Side-chain variants of a minibinder against Immunity protein 48

The starting design was a 63-residue, three-helix minibinder that lay across a mostly helical surface of its target, Immunity protein 48 from Bacillota. All structures and effects on binding described here were inferred by computation, and none was measured.

Target sequence: MKENTVNEAIEMVDKFLSLVTIDLDDDLDKQLVAAYIFGMLNGKAHEELIQPTDVQALMIRIGIDKLSYPTETAYQMTQFMIDATDREFHPTVNDIIHRGIEAYYLFVEKNYDKLVGDFKYIIETIKQE

Starting binder sequence: WRLEWLEYMMMEYGLTEEEFDKFKEFNRKLPEKTVKFLEENGHDWELFYEFLREELEKFLKKL

Predicted structure:
């Protein structure tokens, strides 16, 4: 995977995390933000033809470096997100992943207000269920 | 478009549904190798990307 592509993905995630408020001590917050980020990474991968194993590797790295997951848990979290691309596995996480895909396009357009608003809406909706 | 990881893997690597089922079994054992690799190599992300690519290539050769 190209170093420039890796740097862009990490910068995107860093920028996104700077725009939103999450509690990394809250397991639900971590899962929801991880699913959204996984979606954003896949949006980038779709547009830039990044390989699936490279997306997996990036998500594991982000889980460890940005979301405070222990190494084995970051791998298991990433596998959980991959499994959730089958809606029958986890409909709610599937929906979040796909909202994250759309968030990638909002990010590219620099429409940060809509990006932040979308993230807050989906998280609040899920927590009120 | 919608993300379906089965289709993504099948399209990128030319897997049949049967071969993807074999990939799931391969992937079940990969966590132990992955954790060991990262612990031994101090989270060198460039080596990690190569490691995962090499493990996939080994699997694809066995098909």
């Amino acid at each position: 995977m190209k170093e420039n592509t890796v740097n862009e993905a990490i910068e995107m995630v860093d920028k996104f995390l700077s725009l939103v408020t999450i509690d990394l001590d809250d397991d639900l917050d971590k899962q929801l933000v991880a699913a959204y980020i996984f979606g954003m990474l896949n949006g980038k991968a779709h547009e830039e033809l990044i390989q699936p194993t490279d997306v997996q590797a990036l998500m594991i790295r982000i889980g460890i470096d940005k979301l405070s997951y222990p190494t084995e848990t970051a791998y298991q979290m990433t596998q959980f997100m991959i499994d959730a691309t089958d809606r029958e596995f986890h409909p709610t996480v599937n929906d979040i992943i796909h909202r994250g895909i759309e968030a990638y396009y909002l990010f590219v357009e620099k429409n940060y207000d809509k990006l932040v608003g979308d993230f807050k809406y989906i998280i609040e909706t899920i927590k009120q269920e | 478009w919608r993300l379906e990881w089965l289709e993504y893997m099948m399209m990128e690597y030319g897997l049949t549904e049967e071969e993807f089922d074999k990939f799931k079994e391969f992937n079940r054992k990969l966590p132990e190798k992955t954790v060991k690799f990262l612990e031994e190599n101090g989270h060198d992300w460039e080596l990690f990307y190569e490691f995962l690519r090499e493990e996939l290539e080994k699997f694809l050769k066995k098909l």

The binder's N-terminal loop lay near target Asn42 and His98, and its first helix set Trp5 among target Phe38, Pro52, Val55 and Ile82. The second helix crossed target Tyr75, while the third covered the stretch from target Thr53 to Asp65. Each mutant was built on and compared with the reference, meaning the best design so far, initially the starting design.

The first mutant carried Tyr49→Trp in the third helix, where the tyrosine touched target Met1, Val6 and Ala57 and hydrogen-bonded to Arg61. The change was predicted to be tolerated, and the reference stayed. The indole met target Met1, Asp54, Ala57 and Leu58, and this packing may have offset the loss of hydrogen bonds to target Arg61 and, from binder Trp45, to target Asp65.

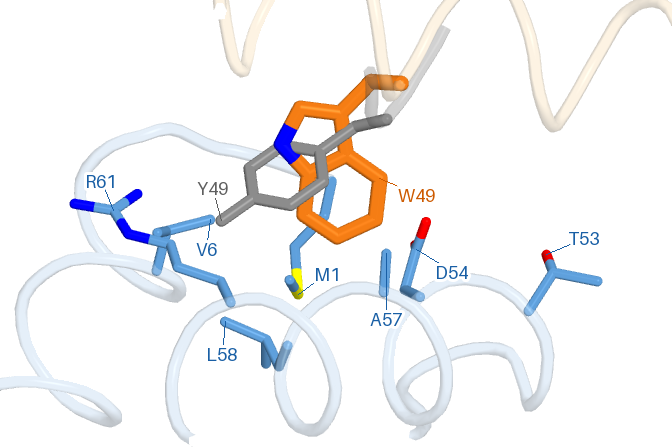
Binder Tyr49→Trp, with the old side chain gray, the new one orange, and target residues including Met1, Ala57 and Arg61 blue. These views use one predicted model apiece and draw its polar contacts as dashes; only those that persist from model to model count as bonds in the text.

Leu3→Phe was combined with Trp45→Tyr. Binder Leu3 rested on target Asn42 and Thr85, while Trp45 lay against target Arg61 and Ile64 and hydrogen-bonded to Asp65. The pair was predicted to be damaging and was dropped. The complex could not be modelled reliably, leaving the new contacts and each change's share unknown.

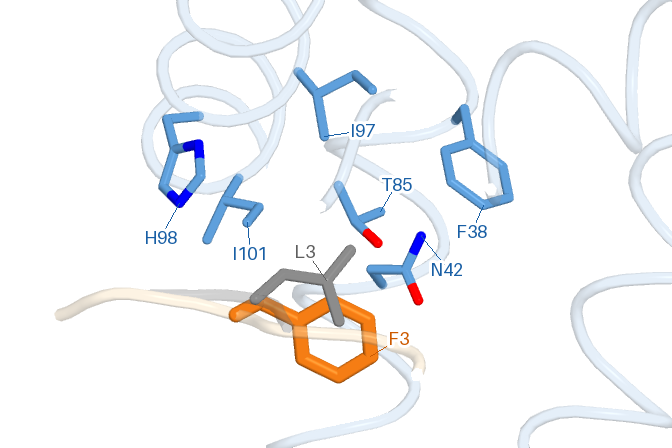
Binder Leu3→Phe near target Phe38, Asn42, Thr85 and His98.

Trp45→Glu, made alone, replaced the same third-helix indole over target Arg61, Ile64 and Asp65. It was predicted to be damaging. No dependable binding geometry emerged, but a small, charged glutamate would plausibly cover target Ile64 poorly and be unwelcome beside Asp65.

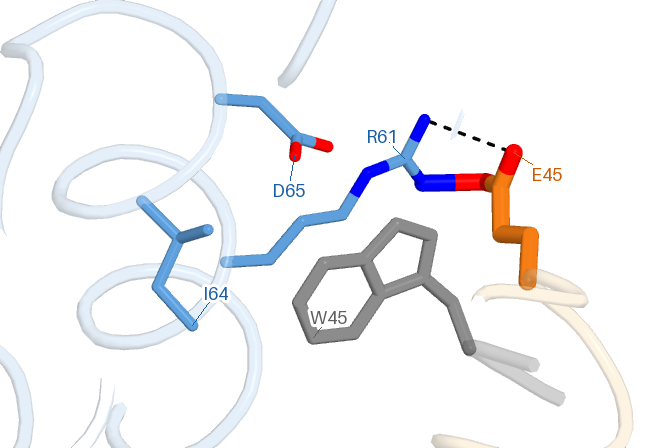
Binder Trp45→Glu beside target Arg61, Ile64 and Asp65.

Arg2→Lys and Asn27→Glu altered two polar sites, where the loop arginine hydrogen-bonded to target Asn94 and His98 and the second-helix asparagine to target Tyr75 and Gln79. The predicted effect was neutral, so neither was kept. Both new side chains only grazed the target, suggesting that those bonds contributed little in this background.

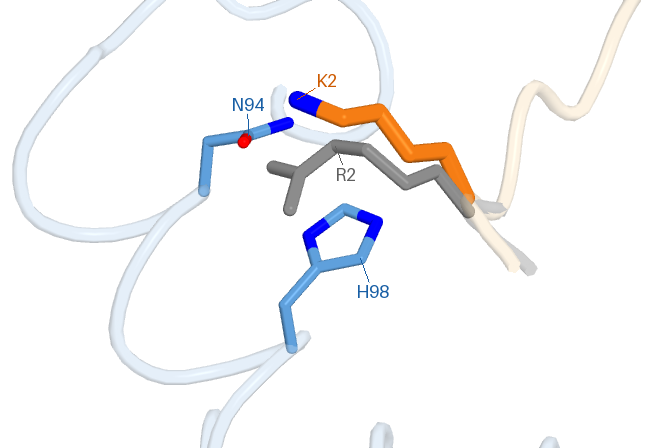
Binder Arg2→Lys with target Asn94 and His98.

Another mutant joined Arg2→Leu, at that contact with target Asn94 and His98, to Tyr8→Lys. In the first helix, Tyr8 leaned on target Pro52 and hydrogen-bonded to the backbone of Ile50. Together the changes were predicted to be damaging. The binder's placement was too uncertain to assign contacts; losing the ring over the proline was one possible cause.

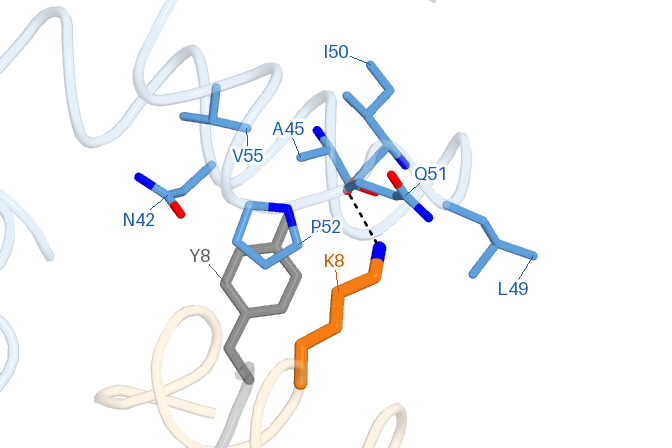
Binder Tyr8→Lys near target Ala45, Ile50 and Pro52.

Leu6→Lys changed a first-helix residue that had no persistent contact with the target. This was predicted to be advantageous, and the mutant became the reference. The lysine made no lasting contact either, so the interface did not explain the gain. A charged, helix-compatible residue may simply have suited the site better.

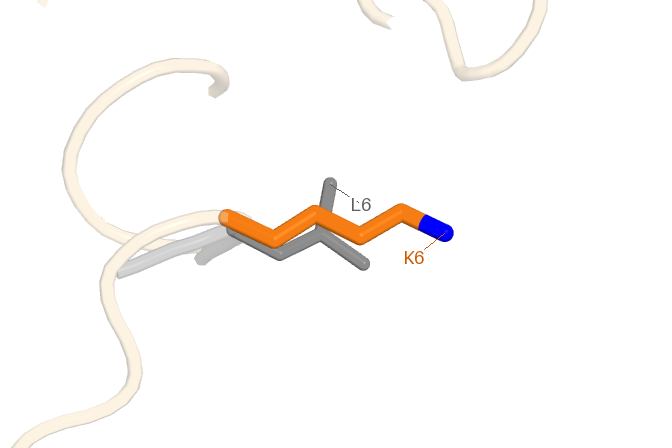
Binder Leu6→Lys, with no target residue close enough to be drawn.

Glu4→Tyr and Thr34→Leu followed. Binder Glu4 brushed target Thr85 from the loop, and Thr34 sat on target Tyr75 from the second helix. Predicted to be tolerated, the pair was not adopted. The new tyrosine reached target Asp86 and the leucine stayed on Tyr75, but binder Val35 and His43 lost hold of target Thr71, perhaps cancelling any benefit.

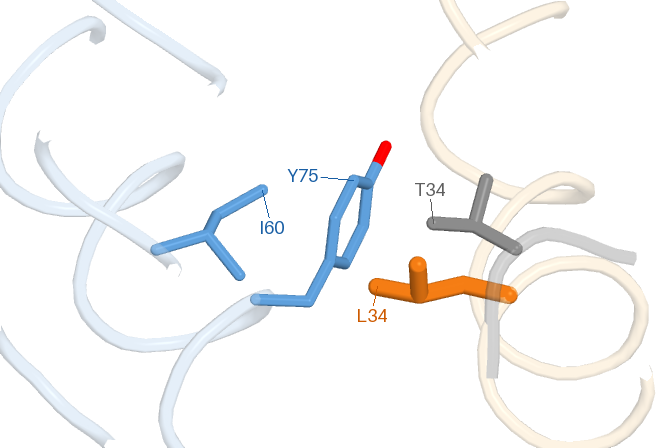
Binder Thr34→Leu with target Ile60 and Tyr75.

Leu56→Gly concerned a third-helix side chain resting on target Thr53. The change was predicted to be damaging. That contact vanished, as did hydrogen bonds from binder Trp5 and His43, although binder Arg28 gained a salt bridge to target Asp83. Glycine probably cost both packing and helix stability.

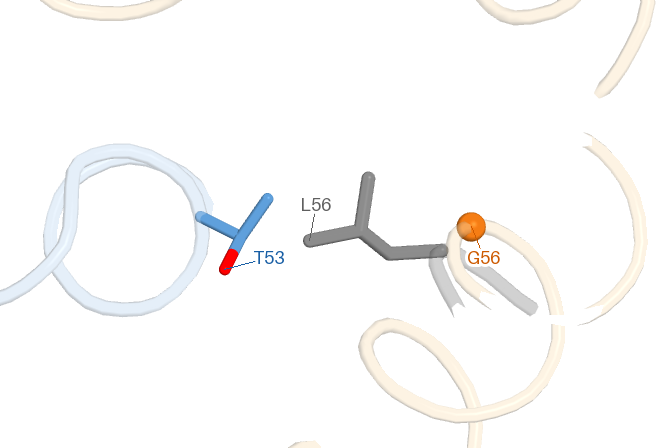
Binder Leu56→Gly beside target Thr53.

In the second helix, Leu30→Ile accompanied Val35→Arg. The leucine had skimmed target Tyr75, and the valine touched target Thr71 and Glu72. Predicted binding was essentially unchanged, and the reference stood. The isoleucine settled on target Tyr75 while the arginine kept only Glu72, and binder His43 lost its bond to target Thr71, apparently an even trade.

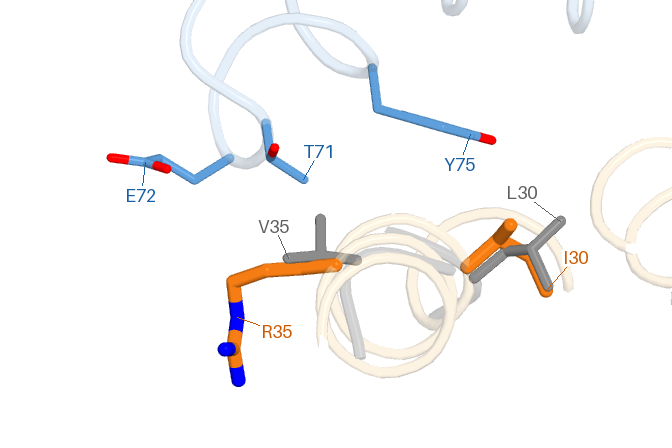
Binder Val35→Arg and Leu30→Ile with target Thr71, Glu72 and Tyr75.

Glu12→Trp and Tyr13→Thr lay at the end of the first helix. Both original residues touched target Pro52, and the tyrosine also met Gln51 and hydrogen-bonded to Thr53. The combination was predicted to be tolerated and was not retained. The tryptophan spread across target Leu49 to Pro52 while the threonine fell out of contact, so one aromatic ring may have stood in for the other.

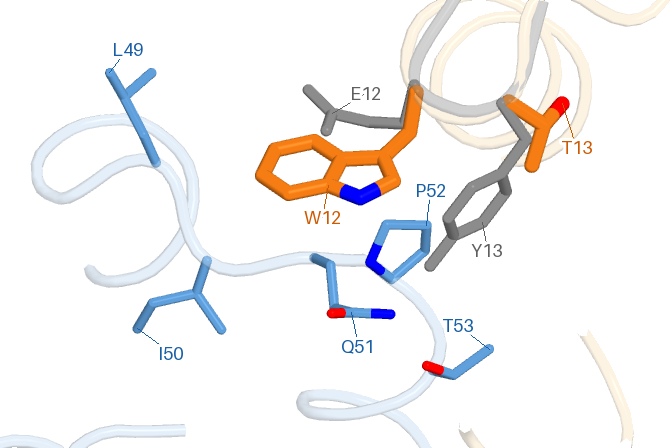
Binder Glu12→Trp and Tyr13→Thr along target Leu49 to Thr53.

Asn27→Ile was paired with Phe48→Leu. In the reference, the asparagine hydrogen-bonded to target Gln79, and the third-helix phenylalanine covered target Ala57 and Ile60. A damaging effect was predicted. Neither replacement held a contact, and binder Leu52 also left target Ala57. Leucine may have been too short for this nonpolar patch, though the two changes were not separated.

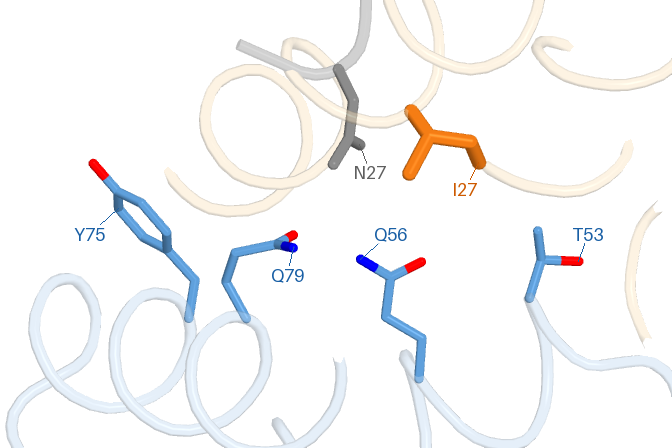
Binder Asn27→Ile near target Gln56, Tyr75 and Gln79.

Arg2→Glu and Tyr49→His came next. The arginine contacted target Asn94 and His98 near the like-charged Arg87, and the tyrosine still lay on target Met1, Val6 and Ala57, bonded to Arg61. This mutant was predicted to be tolerated without displacing the reference. The glutamate stayed on target His98, and the histidine hydrogen-bonded to Asp54 and Arg61. Any gain may have been balanced by binder Tyr13 releasing target Gln51 and Thr53.

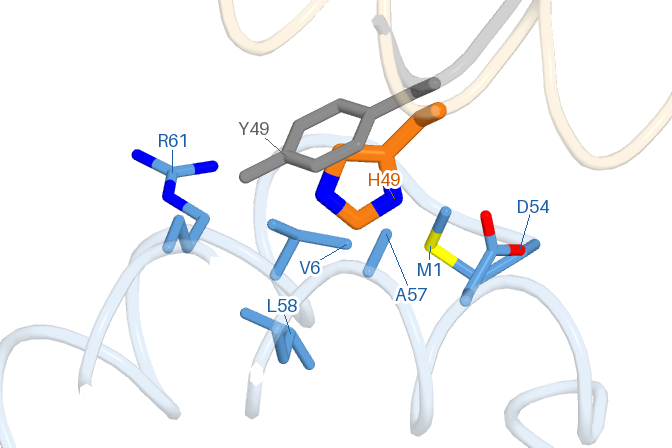
Binder Tyr49→His among target Val6, Asp54, Ala57 and Arg61.

Glu4→Thr and Trp5→Phe spanned the entry to the first helix. The glutamate scarcely reached target Thr85, whereas the tryptophan filled the site formed by target Phe38, Pro52, Val55 and Ile82 and had a backbone hydrogen bond with Thr85. The pair was predicted to be strongly advantageous and entered the reference. Binder Phe5 kept those hydrophobic partners, its backbone bond now going to target Asn42, and Thr4 lay against target Thr85 and His98. Binder Arg2 gained target Ile101, Tyr105 and a salt bridge to Glu102, while binder Trp1 disengaged. The smaller ring and the threonine may together have let the loop reseat, but neither could be credited alone.

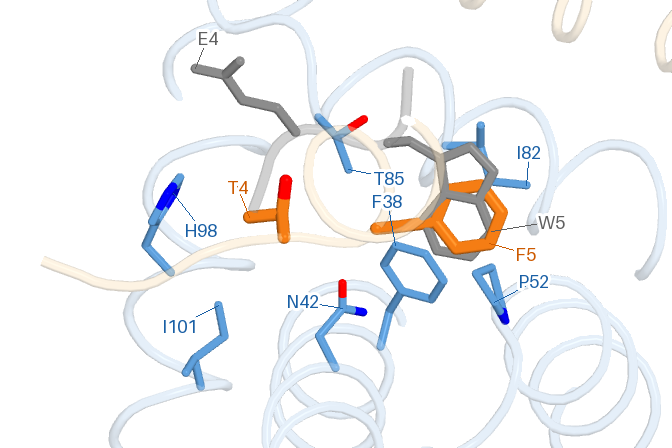
Binder Trp5→Phe and Glu4→Thr with target Phe38, Asn42, Ile82, Thr85 and His98.

Trp1→Met was then made with Tyr8→His. By now the tryptophan had no stable partner, and the tyrosine rested on target Asn42 and His46. Predicted to be advantageous, the pair was carried forward. Binder Met1 formed a backbone hydrogen bond with target His46, and His8 fitted against target Ala45 and Pro52. Less bulky residues possibly suited the repositioned N-terminus.

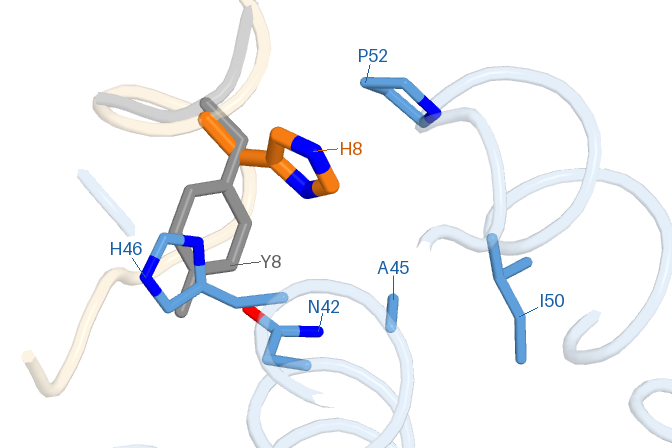
Binder Tyr8→His near target Asn42, Ala45, His46 and Pro52.

Tyr13→His and Tyr49→Phe replaced one tyrosine on target Pro52 and another that touched target Met1, Val6 and Ala57 and bonded to Arg61. They were predicted to be tolerated, leaving the reference in place. The histidine lost contact, while the phenylalanine gave up the hydrogen bond and added target Asp54 and Leu58. The hydroxyl at binder position 49 thus seemed dispensable.

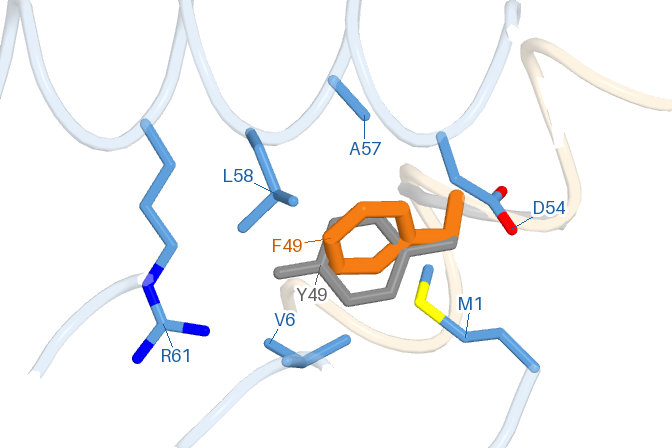
Binder Tyr49→Phe among target Met1, Val6, Asp54, Ala57 and Leu58.

Pro31→Gly and Thr34→Ala altered second-helix residues that both lay on target Tyr75, the proline also touching Glu72. The mutant was predicted to be advantageous and became the reference. The alanine remained on target Tyr75, which the glycine only brushed. Binder Asn27 gained hydrogen bonds to target Gln56 and Tyr75, and binder Lys24 a backbone bond with target Gln79. Removing a mid-helix proline and trimming bulk may have let the helix sit closer.

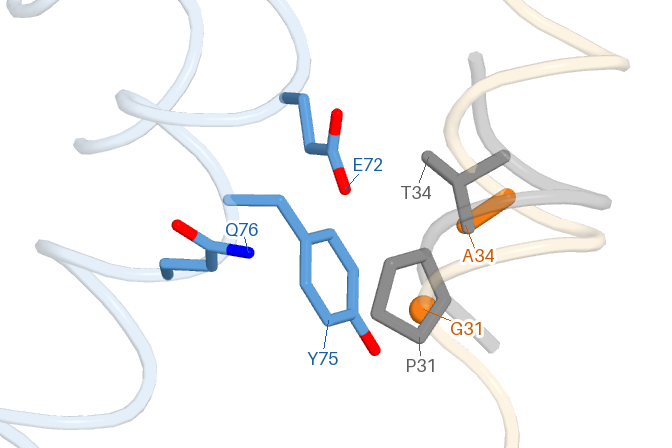
Binder Pro31→Gly and Thr34→Ala with target Glu72, Tyr75 and Gln76.

In the same helix, Ala34→Gln was combined with Glu39→Leu. The alanine touched target Tyr75, and the glutamate lay at the edge of contact with Thr71. These changes were predicted to be damaging. The glutamine hydrogen-bonded to target Gln56 and the leucine met Thr71, yet binder Lys24 and Arg28 lost backbone bonds with target Gln79, and Asn27 lost a bond to target Tyr75. The new local contacts may have come at the expense of the helix's overall seating.

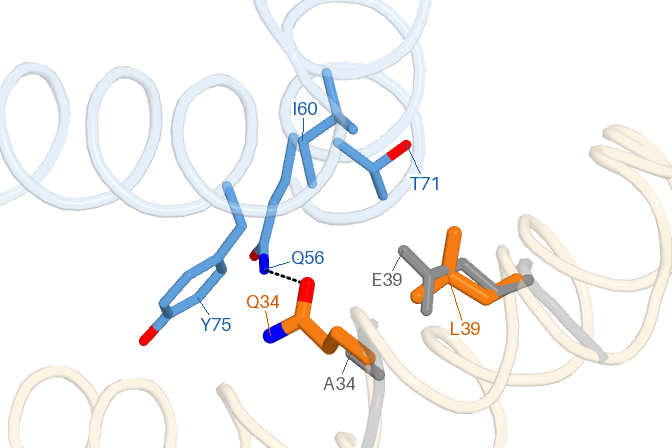
Binder Ala34→Gln and Glu39→Leu with target Gln56, Thr71 and Tyr75.

His43→Lys changed the loop before the third helix, where the histidine hydrogen-bonded to target Thr71. It was predicted to be tolerated and was not kept. The lysine lay against target Ile64 instead, its aliphatic stem perhaps compensating for the bond.

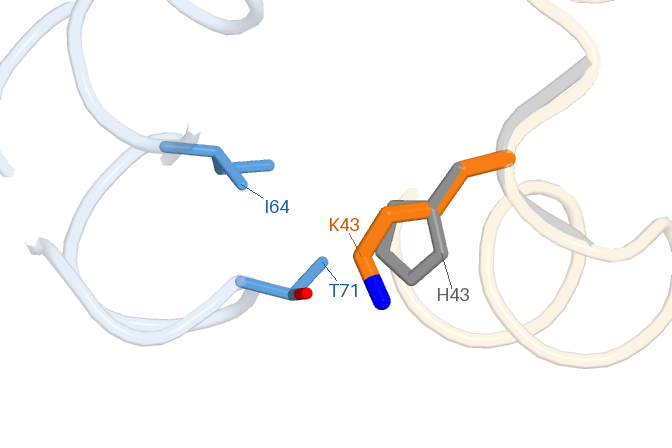
Binder His43→Lys with target Ile64 and Thr71.

The best design overall carried Trp1→Met, Glu4→Thr, Trp5→Phe, Leu6→Lys, Tyr8→His, Pro31→Gly and Thr34→Ala. It was predicted to bind far better than the starting design, with a confidently modelled interface.

Final binder sequence: MRLTFKEHMMMEYGLTEEEFDKFKEFNRKLGEKAVKFLEENGHDWELFYEFLREELEKFLKKL

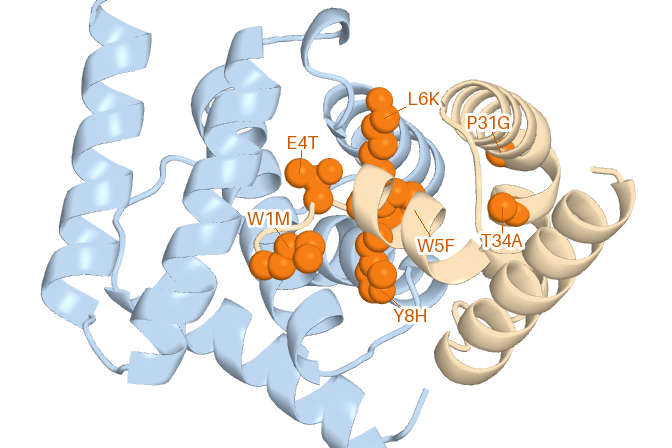
The whole final complex, with the target pale blue, the binder pale orange and side chains differing from the start as orange spheres.

The predictions favored a binder with two hydrophobic anchors. One was Phe5, introduced with Thr4, against target Phe38, Pro52, Val55 and Ile82. The other was the third-helix face of Trp45, Phe48, Leu52 and Leu56 along target Thr53 to Ile64, beside which binder position 49 accepted every aromatic ring tried. Between the anchors, the small Gly31 and Ala34 were favored as a pair over target Tyr75, with binder Asn27 hydrogen-bonding to target Gln56, Tyr75 and Gln79. Basic side chains complemented the acidic rim in the final model: binder Arg2 paired with target Glu102, Lys6 and Lys24 with target Asp86, and Arg28 with target Asp83. Binder positions 12, 13 and 43 appeared permissive. The predictions disfavored glutamate at 45 and glycine at 56 and, with less certainty because the changes came in pairs, smaller residues at 45 or 48, lysine at 8, and glutamine at 34 together with leucine at 39.